Designing a binder for a YolD-like protein, one mutant at a time

The target is a YolD-like protein from an unclassified Paenibacillus, and the sequence used here may be only one domain of it. The binder is a small designed protein of 82 residues.

Target sequence: MRTAKPWPDEGRLKPNEEDEIKRVIALQLMRPVIEDNRQKLLEHKGVLQRAYRMTLEVFAQRTSEELQRERRRLSNERIHVRQVVPRRGMIVMSYTCRSFPGELELTHQEAEYLREQLIDDYIEFFFGRKS

Starting binder sequence: SRRERREFERLAREARRLAAEVRRALERAIRGTPPWREVRGALAIAEPLIRVLERNVGNLRAGIRFMREIIDILEEMLEILA

The two are predicted to dock like this:
């Protein structure tokens, strides 16, 4: 649940800005999943396992590039985000919005949903179905 | 850079030619053996990967590294089927 801040309008996120921060959260949460799978595949041999490993490397590169683009887009609106951190039952993103501090909180359930949507996007990207 | 883009495109063309060569080798090979299944599965991943990289290279140096590794994998597939 997102908490309302008593800040003036400049310190409040617009709906599209909140969506952009949620995308950053999903991208940040994707990174350890990709790394864990890459580590499991490092010990395997064979061309099939090498091809799976390459796919994960490409996904990791895409995640880094998307994070950089989203951070720049937010920075153009004077929004500066940090790393997500877990708190009991929650995932929390701290940010500064036009000089006002703020936090966006998601339950683990909400965060998992966003990551699942991102996984679907990666699958569509890989197979070329999305245009 | 212009040099990096030309190198990436050269490698992508080479990867596509090798993938076609692997596909032809799979058609000639004895079907259903473990080596055949291994290469067939790997090619099914590699071909979309080449296309993804061609469409969406944001970092040319990373793209060049990825294409070189894909080429190495495709060459190994040909060795397996030889």
């Amino acid at each position: 649940m997102r908490t309302a801040k008593p800040w003036p309008d400049e310190g409040r996120l617009k709906p599209n800005e909140e969506d952009e921060i949620k995308r950053v959260i999903a991208l940040q949460l994707m990174r350890p999943v990709i790394e864990d799978n890459r580590q499991k595949l490092l010990e395997h041999k064979g061309v099939l396992q090498r091809a799976y490993r390459m796919t994960l490397e490409v996904f990791a590169q895409r995640t880094s590039e998307e994070l950089q683009r989203e951070r720049r887009r937010l920075s153009n609106e004077r929004i500066h985000v940090r790393q997500v951190v877990p708190r009991r039952g929650m995932i929390v993103m701290s940010y500064t919005c036009r000089s006002f501090p703020g936090e966006l909180e998601l339950t683990h359930q909400e965060a998992e949903y966003l990551r699942e949507q991102l996984i679907d996007d990666y699958i569509e990207f890989f197979f070329g179905r999305k245009s | 850079s212009r040099r990096e883009r030309r190198e990436f495109e050269r490698l992508a063309r080479e990867a596509r030619r090798l993938a076609a060569e692997v596909r032809r080798a799979l058609e000639r090979a004895i079907r259903g053996t473990p080596p055949w299944r291994e290469v067939r599965g790997a090619l099914a991943i590699a071909e979309p990967l080449i296309r993804v990289l061609e469409r969406n290279v944001g970092n040319l140096r990373a793209g060049i590294r990825f294409m070189r590794e894909i080429i190495d994998i495709l060459e190994e597939m040909l060795e397996i089927l030889a």

The site lies mostly on target helices. One part runs from Gly46 and Val47 to Arg69, and the other is a cluster of three aromatics, Phe125, Phe126 and Phe127. Greasy residues such as Val47, Met54 and Val58 sit among charged ones: Arg50 and Arg69 are basic, Glu57 and Glu65 acidic. The starting binder meets this surface with its second and third helices. Nothing here was tested at the bench: the structures and all effects on binding are model predictions. Each mutant below is built on the running best, which is the best design found up to that point.

Problem: The binder's Val52 rests on target Phe125 and Phe126, and its Met77 rests on target Val47. What happens with V52H and M77A together?

Solution: The pair is predicted to be helpful, and it becomes the running best. His52 still lies against both phenylalanines, while the smaller Ala77 has little contact with Val47. Some neighboring contacts are lost as well, so the contacts do not explain the gain, and neither change can be credited alone.

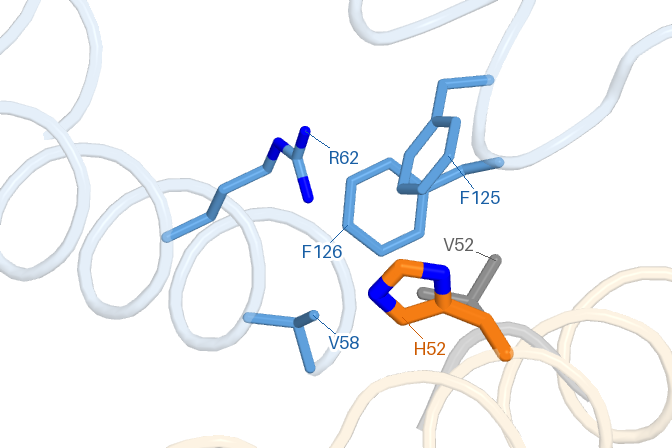
Close-up of V52H with target residues Val58, Arg62, Phe125 and Phe126; the old side chain is gray, the new one orange and the target blue. In every panel, a dashed line is a polar contact in that particular model; the text goes by what most predictions agree on, which may be fewer bonds.

Problem: Glu38 of the binder touches target Gly46 and Val47, and its side chain hydrogen-bonds to the backbone of Val47. His52 covers Phe125 and Phe126. Can E38W and H52M replace them?

Solution: This mutant is predicted to be strongly harmful, so the running best stays. The model gives no reliable placement for either new residue. One likely factor is that tryptophan cannot supply the carboxylate that Glu38 uses to hold the Val47 backbone, though H52M may share the blame.

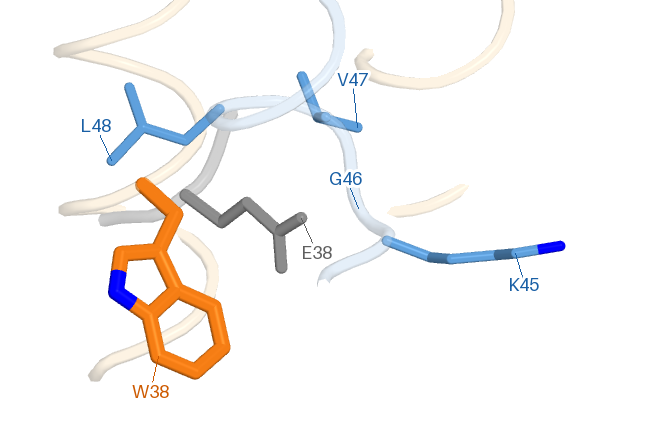
Close-up of E38W with target residues Lys45, Gly46, Val47 and Leu48.

Problem: Binder Phe66 reaches target Met54, Glu57, Val58 and Gln61. Nearby, Ala62 touches Gln61 and Asn56 touches Phe125. What do N56F, A62S and F66M do as a set?

Solution: The set is predicted to be strongly harmful and is dropped. None of the three new side chains is placed with confidence. Losing the aromatic ring at 66 may matter, but the trial does not separate the three changes.

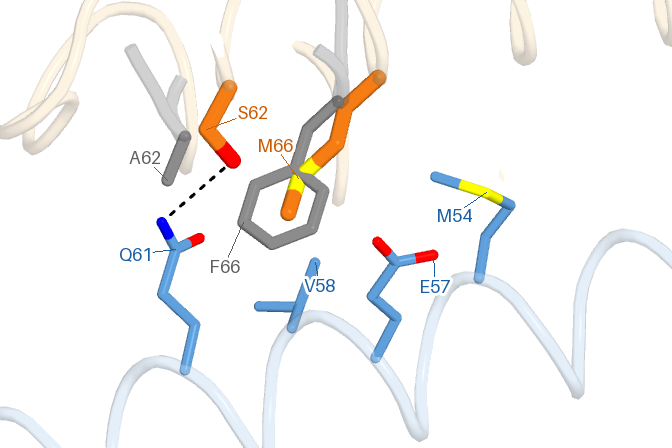
Close-up of F66M and A62S with target residues Met54, Glu57, Val58 and Gln61.

Problem: Suppose Phe66 becomes a smaller greasy residue through F66L, while I73E puts an acid where binder Ile73 lies against target Val47 and Arg50. Does the interface hold?

Solution: It does not appear to: the mutant is predicted to be strongly harmful, and the running best is kept. The model finds no dependable position for Leu66 or Glu73. A charge at 73 probably sits poorly beside greasy Val47, even with Arg50 close by.

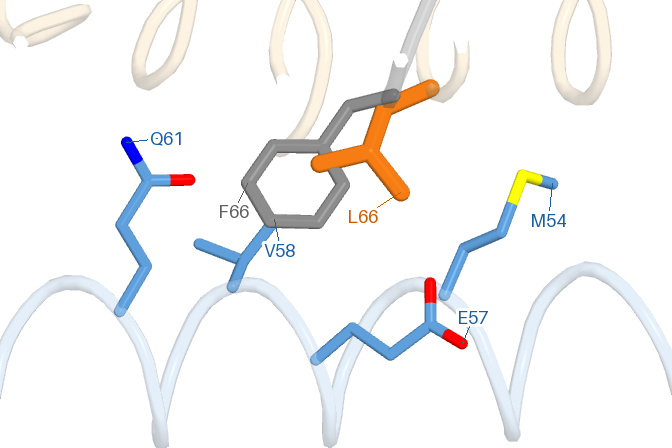
Close-up of F66L with target residues Met54, Glu57, Val58 and Gln61.

Problem: F66L comes up again, now with L49K and E76K. Binder Leu49 has only light contact with Met54, Thr55, Val58, Phe126 and Phe127. Glu76 touches Val47 and forms a salt bridge with Arg50. How does this mutant fare?

Solution: It is predicted to be harmful, though less severely than the previous one, and it is not kept. Leu66 now has a clear position but reaches only Met54 and Val58. Lys49 hydrogen-bonds to the backbone of Phe126. Lys76 trades the salt bridge for a positive charge near Arg50, which is a plausible part of the loss.

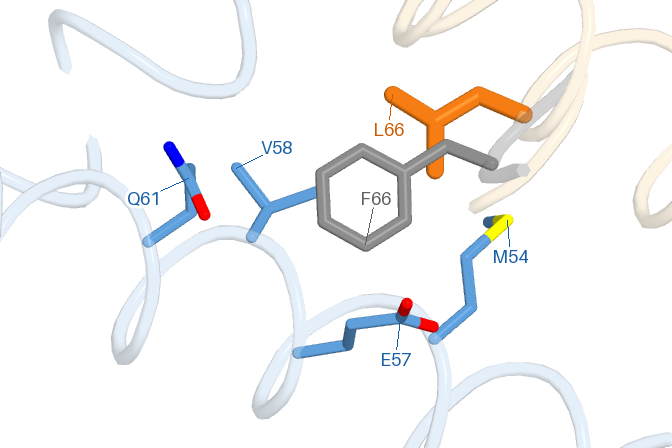
Close-up of F66L, from the mutant that also carries L49K and E76K, with target residues Met54, Glu57, Val58 and Gln61.

Problem: What if E38L removes the acid that grips the Val47 backbone, P48F enlarges the proline resting on Phe127, and E76Q takes the charge off the partner of Arg50?

Solution: Together these changes are predicted to be strongly harmful, and the running best does not move. Phe48 touches both Phe126 and Phe127, and Gln76 keeps a hydrogen bond to Arg50 and adds one to the backbone of Lys45. Leu38, however, touches only Leu48. The lost hydrogen bond at 38 and lost charge at 76 may outweigh the new contacts.

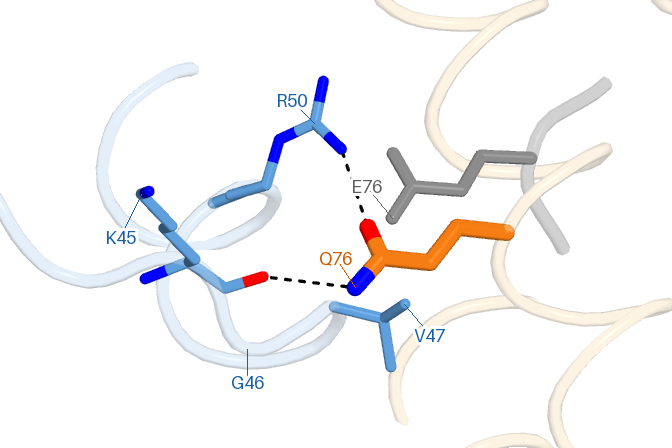
Close-up of E76Q with target residues Lys45, Gly46, Val47 and Arg50.

Problem: Binder Ala42 sits against target Val47, and binder Arg65 pairs with target Glu57. Are A42D and R65K tolerated?

Solution: The double mutant is predicted to be strongly harmful and goes no further. Neither new residue has a trustworthy placement. Since lysine keeps the positive charge at 65, the acid set against greasy Val47 is the likelier problem, but the two are not tested apart.

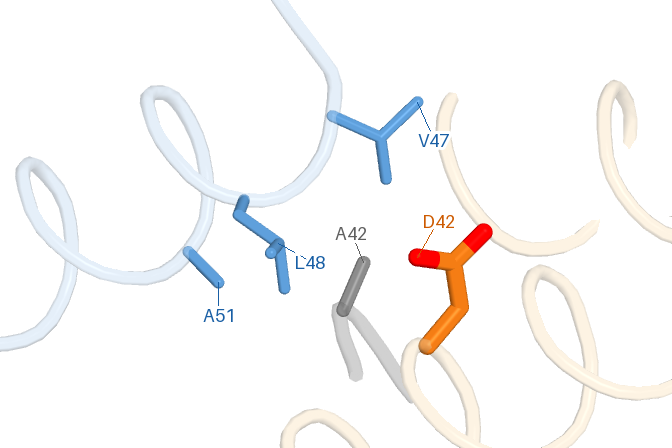
Close-up of A42D with target residues Val47, Leu48 and Ala51.

Problem: Gly58, in a binder loop, only grazes target Glu65. Glu76 touches Val47 and pairs with Arg50. What follows from G58E and E76D?

Solution: This mutant is predicted to be helpful and becomes the running best. Glu58 forms a salt bridge with Arg69 and lies against Glu65, despite the like charge there. Asp76 keeps its bridge to Arg50 but gives up Val47, and binder Glu69 and Asp72 lose their own bridges to Arg50. The new pairing with Arg69 is a reasonable source of the gain, though E76D came with it.

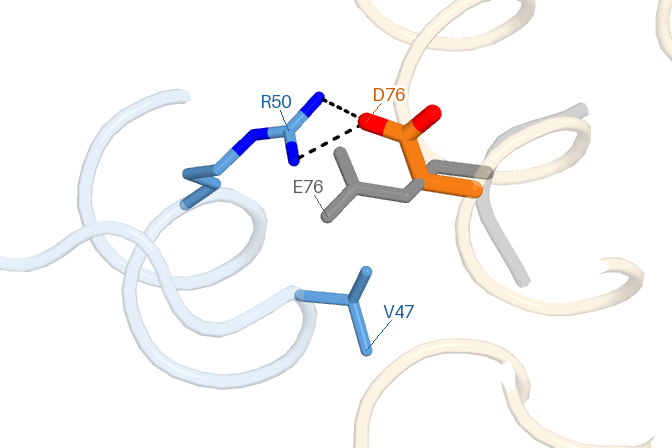
Close-up of E76D with target residues Val47 and Arg50.

Problem: Gly41 has only slight contact with target Leu48, and its neighbor Ala42 rests on Val47. Is there room for G41A and A42R?

Solution: Apparently not, as the pair is predicted to be strongly harmful and the running best stands. The model cannot place either residue with confidence. A long, charged arginine is a poor match for a spot where a small alanine meets a valine, although G41A may also contribute.

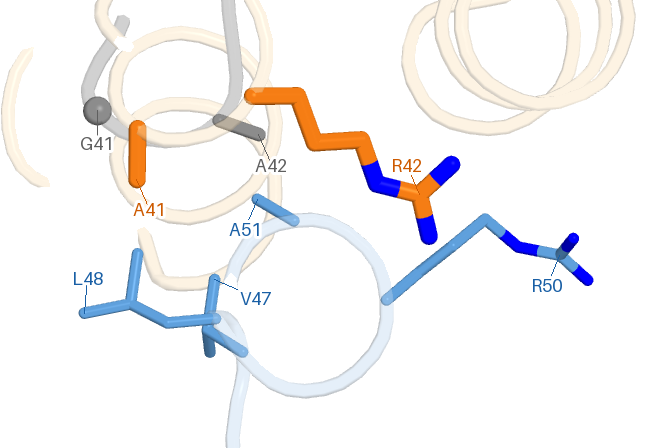
Close-up of A42R and G41A with target residues Val47, Leu48, Arg50 and Ala51.

Problem: Two light contacts are trimmed at once. Asn56 just reaches Phe125, and Ile70 just reaches Met54. Do N56A and I70V matter?

Solution: They are predicted to be strongly harmful, and the design is set aside. Ala56 has no lasting contact with the target, while Val70 keeps the same slight touch on Met54. Such small differences do not explain so large a drop.

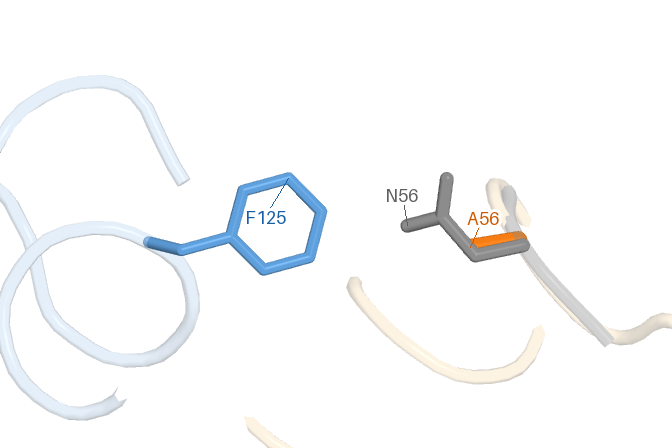
Close-up of N56A with target residue Phe125.

Problem: Glu38 touches Gly46 and Val47 and hydrogen-bonds to the Val47 backbone, while Ile73 lies on Val47 and Arg50. Would E38D, which keeps the acid but shortens it, work alongside I73K?

Solution: The combination is predicted to be strongly harmful and is rejected. Neither Asp38 nor Lys73 settles in the model. Lysine brings a positive charge close to Arg50 in place of a greasy contact, which is one likely cause; the shorter acid at 38 may be another.

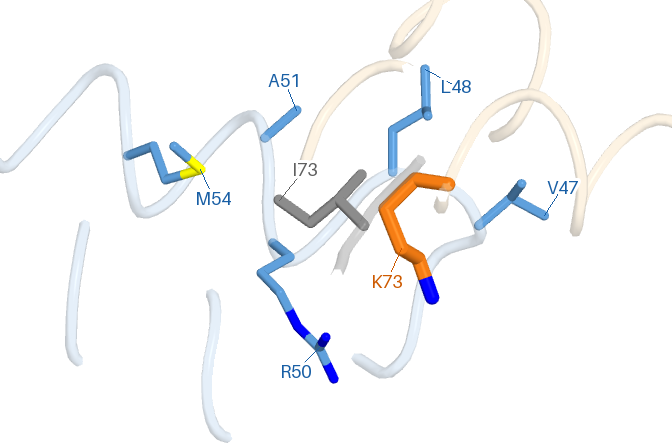
Close-up of I73K with target residues Val47, Leu48, Arg50, Ala51 and Met54.

Problem: His52 covers Phe125 and Phe126, and Asn56 lightly meets Phe125. What becomes of this helix face with H52P and N56K?

Solution: The mutant is predicted to be strongly harmful, leaving the running best in place. Both new residues lack a reliable position. Proline in the middle of a helix usually disturbs it, so H52P is a likely culprit, with N56K not ruled out.

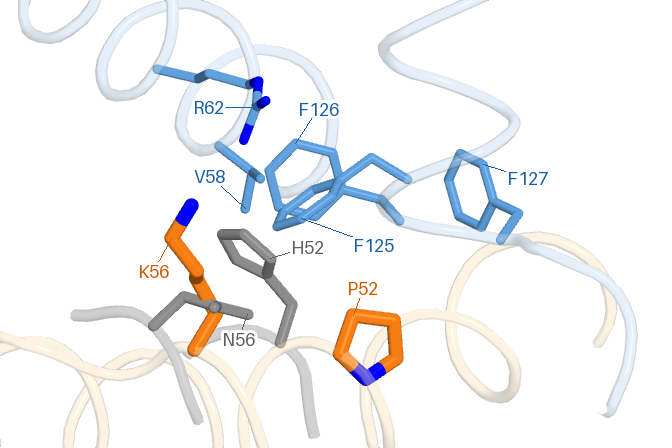
Close-up of H52P and N56K with target residues Val58, Arg62, Phe125, Phe126 and Phe127.

Problem: Val39 skims Val47, Asn56 skims Phe125, and loop residue Val57 touches nothing on the target. Do V39A, N56H and V57I improve matters?

Solution: The trio is predicted to be harmless, neither better nor worse to any clear degree, and it is not carried forward. His56 makes a firmer contact with Phe125 and Ile57 reaches Gln61. Ala39 has no lasting contact, and binder Ile73 and Ile80 lose theirs with Val47. These gains and losses may roughly cancel.

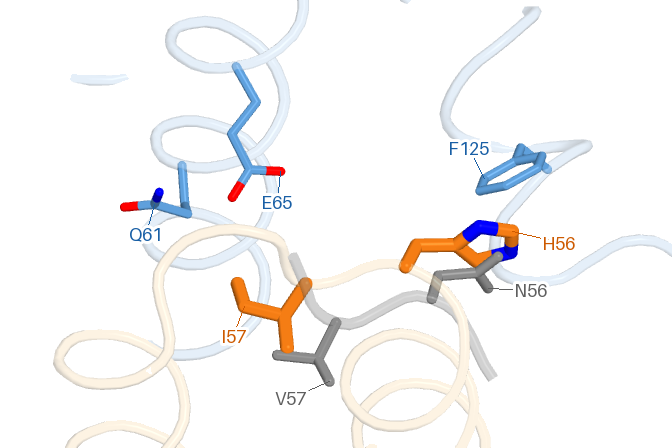
Close-up of N56H and V57I with target residues Gln61, Glu65 and Phe125.

Problem: Could a large aromatic at 42 cover more of Val47 than alanine does? A42Y tests this together with D76L, which removes the acid paired with Arg50.

Solution: The double mutant is predicted to be strongly harmful, and the running best remains. Neither side chain is placed with confidence. Tyrosine may be too bulky for the spot, and leucine cannot form the salt bridge, but the trial cannot weigh one against the other.

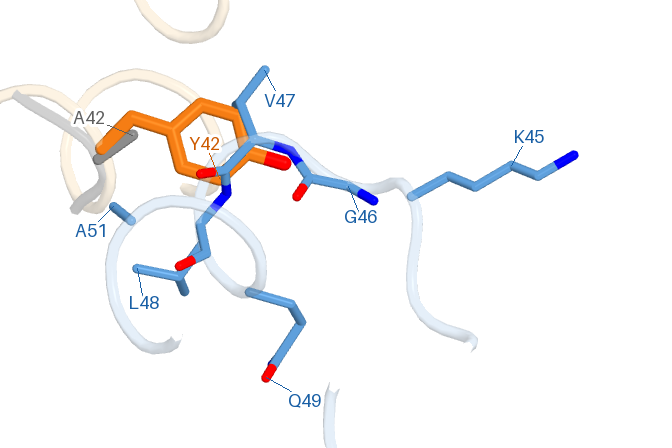
Close-up of A42Y, laid onto the earlier design's pose, with target residues Lys45, Gly46, Val47, Leu48, Gln49 and Ala51.

Problem: Here the changes are conservative. I45M alters a residue resting on Ala51 and Tyr52, E69D shortens an acid beside Met54, and D76E lengthens the acid paired with Arg50. Are they safe?

Solution: The set is predicted to be harmful, and it is not adopted. Met45 adds Leu48 to its contacts, Asp69 stays on Met54 near the like charge of Glu57, and Glu76 keeps Arg50 while regaining Val47. Elsewhere, Ala62 loses Gln61 and Ile73 loses Val47. Those losses may contribute, but the contacts do not settle the matter.

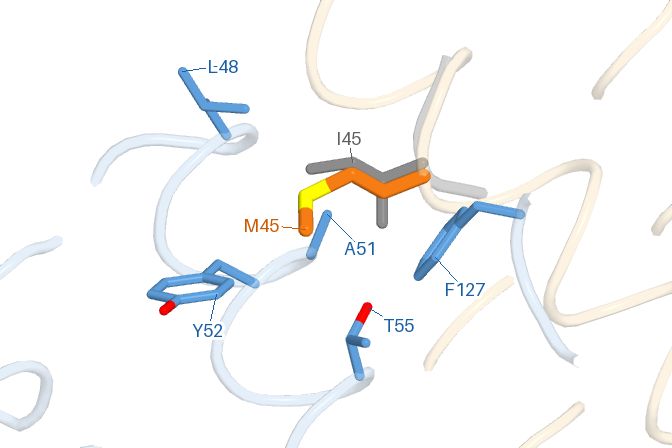
Close-up of I45M with target residues Leu48, Ala51, Tyr52, Thr55 and Phe127.

Problem: Ala42 rests on Val47, Pro48 on Phe127, and Glu58 on Glu65 while it bridges to Arg69. What do A42V, P48T and E58D change?

Solution: This mutant is predicted to be harmful, so it is left behind. Yet Val42 gains Leu48, Thr48 gains Phe126, and Asp58 keeps every listed contact of Glu58. The contacts give no reason for the loss.

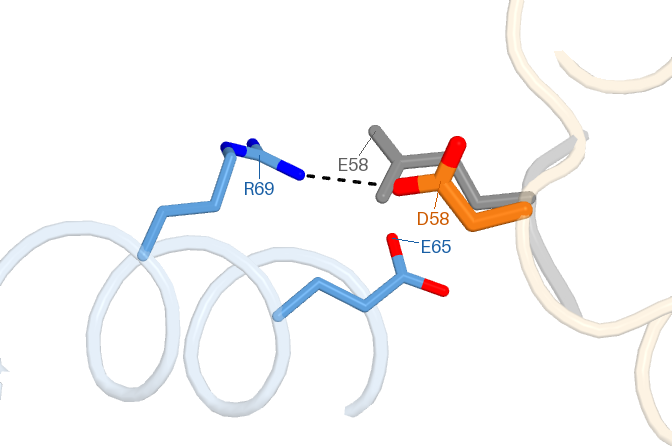
Close-up of E58D with target residues Glu65 and Arg69.

Problem: Glu58 pairs with Arg69 and Asp76 with Arg50, while Phe66 spans Met54, Glu57, Val58 and Gln61. What is the effect of E58S, F66W and D76V?

Solution: The three changes are predicted to be harmful, and the running best is retained. Ser58 hydrogen-bonds to Glu65 but loses Arg69, and Val76 touches Val47 but loses Arg50. Trp66 keeps all of its partners except Glu57. Binder Glu69 and Asp72 do regain bridges to Arg50, so the missing acids are only a likely part of the cause.

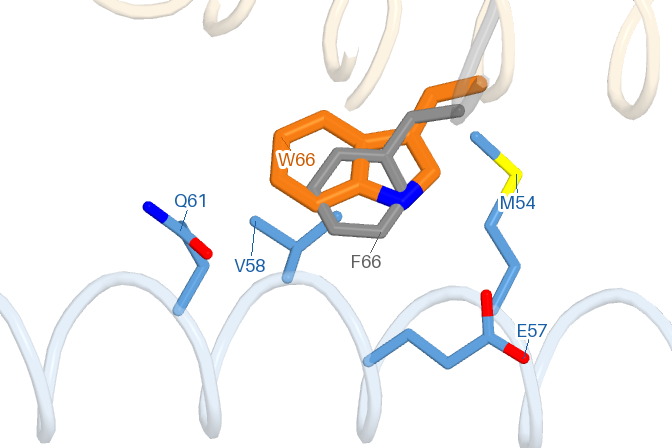
Close-up of F66W with target residues Met54, Glu57, Val58 and Gln61.

Problem: Gly32, in a loop, and Ala46, on the second helix, have no lasting contact with the target, while His52 lies on Phe125 and Phe126. What do G32N, A46L and H52V bring?

Solution: Together they are predicted to be helpful, and this mutant becomes the running best. Leu46 now reaches Ala51, and Val52 keeps both phenylalanines. Asn32 still touches nothing. The added greasy contact at 46 may help, but the three changes are not separated.

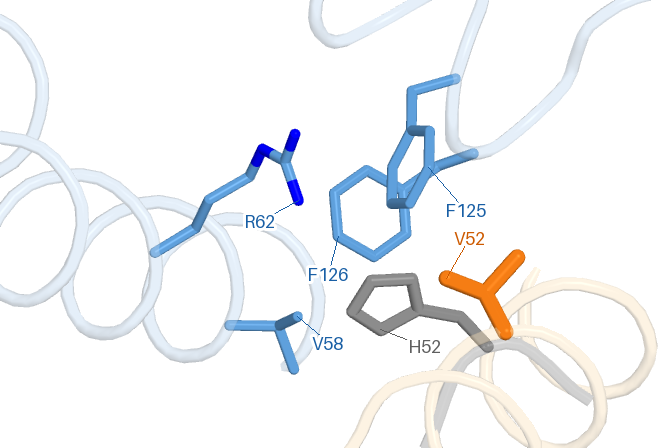
Close-up of H52V with target residues Val58, Arg62, Phe125 and Phe126.

That is the last mutant, so the running best is now the final design. It is predicted to be far better than the start, from which it differs by G32N, A46L, G58E, E76D and M77A; position 52 is valine again.

Final binder sequence: SRRERREFERLAREARRLAAEVRRALERAIRNTPPWREVRGALAILEPLIRVLERNVENLRAGIRFMREIIDILEDALEILA

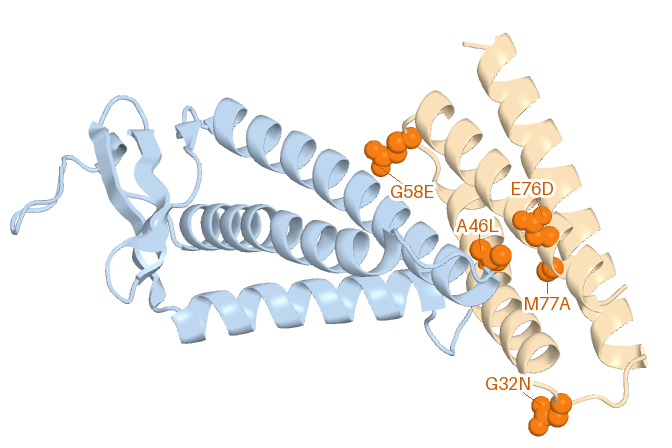
The whole final complex, with the target pale blue, the binder pale orange and the side chains that differ from the start shown as orange spheres.

What does this target want from a binder? The predictions favor a mostly greasy second helix, with Ile45, Leu46, Leu49, Val52 and Leu53 spread over Ala51, Tyr52, Met54, Thr55, Val58 and the three phenylalanines. Position 52 appears in helpful mutants as both histidine and valine, so neither is clearly preferred, while proline there looks risky. At 42, small alanine is favored: every mutant with aspartate, arginine, tyrosine or valine there does worse, always alongside other changes.

Glutamate at 38 is favored for its hold on the Val47 backbone, since the mutants with tryptophan, leucine or aspartate all fare much worse. On the third helix, phenylalanine at 66 is favored over methionine, leucine and tryptophan, and a greasy residue at 73 over a charge of either sign. None of these was tested alone.

Acids suit the basic spots: position 76 facing Arg50, and position 58 facing Arg69. At 76, both glutamate and aspartate form the bridge, and the choice between them stays open. What the predictions advise against is a positive charge near Arg50, a charge pressed against Val47, and the loss of the acid at 38. They also warn that keeping contacts is not enough, because several mutants do so and still rank lower.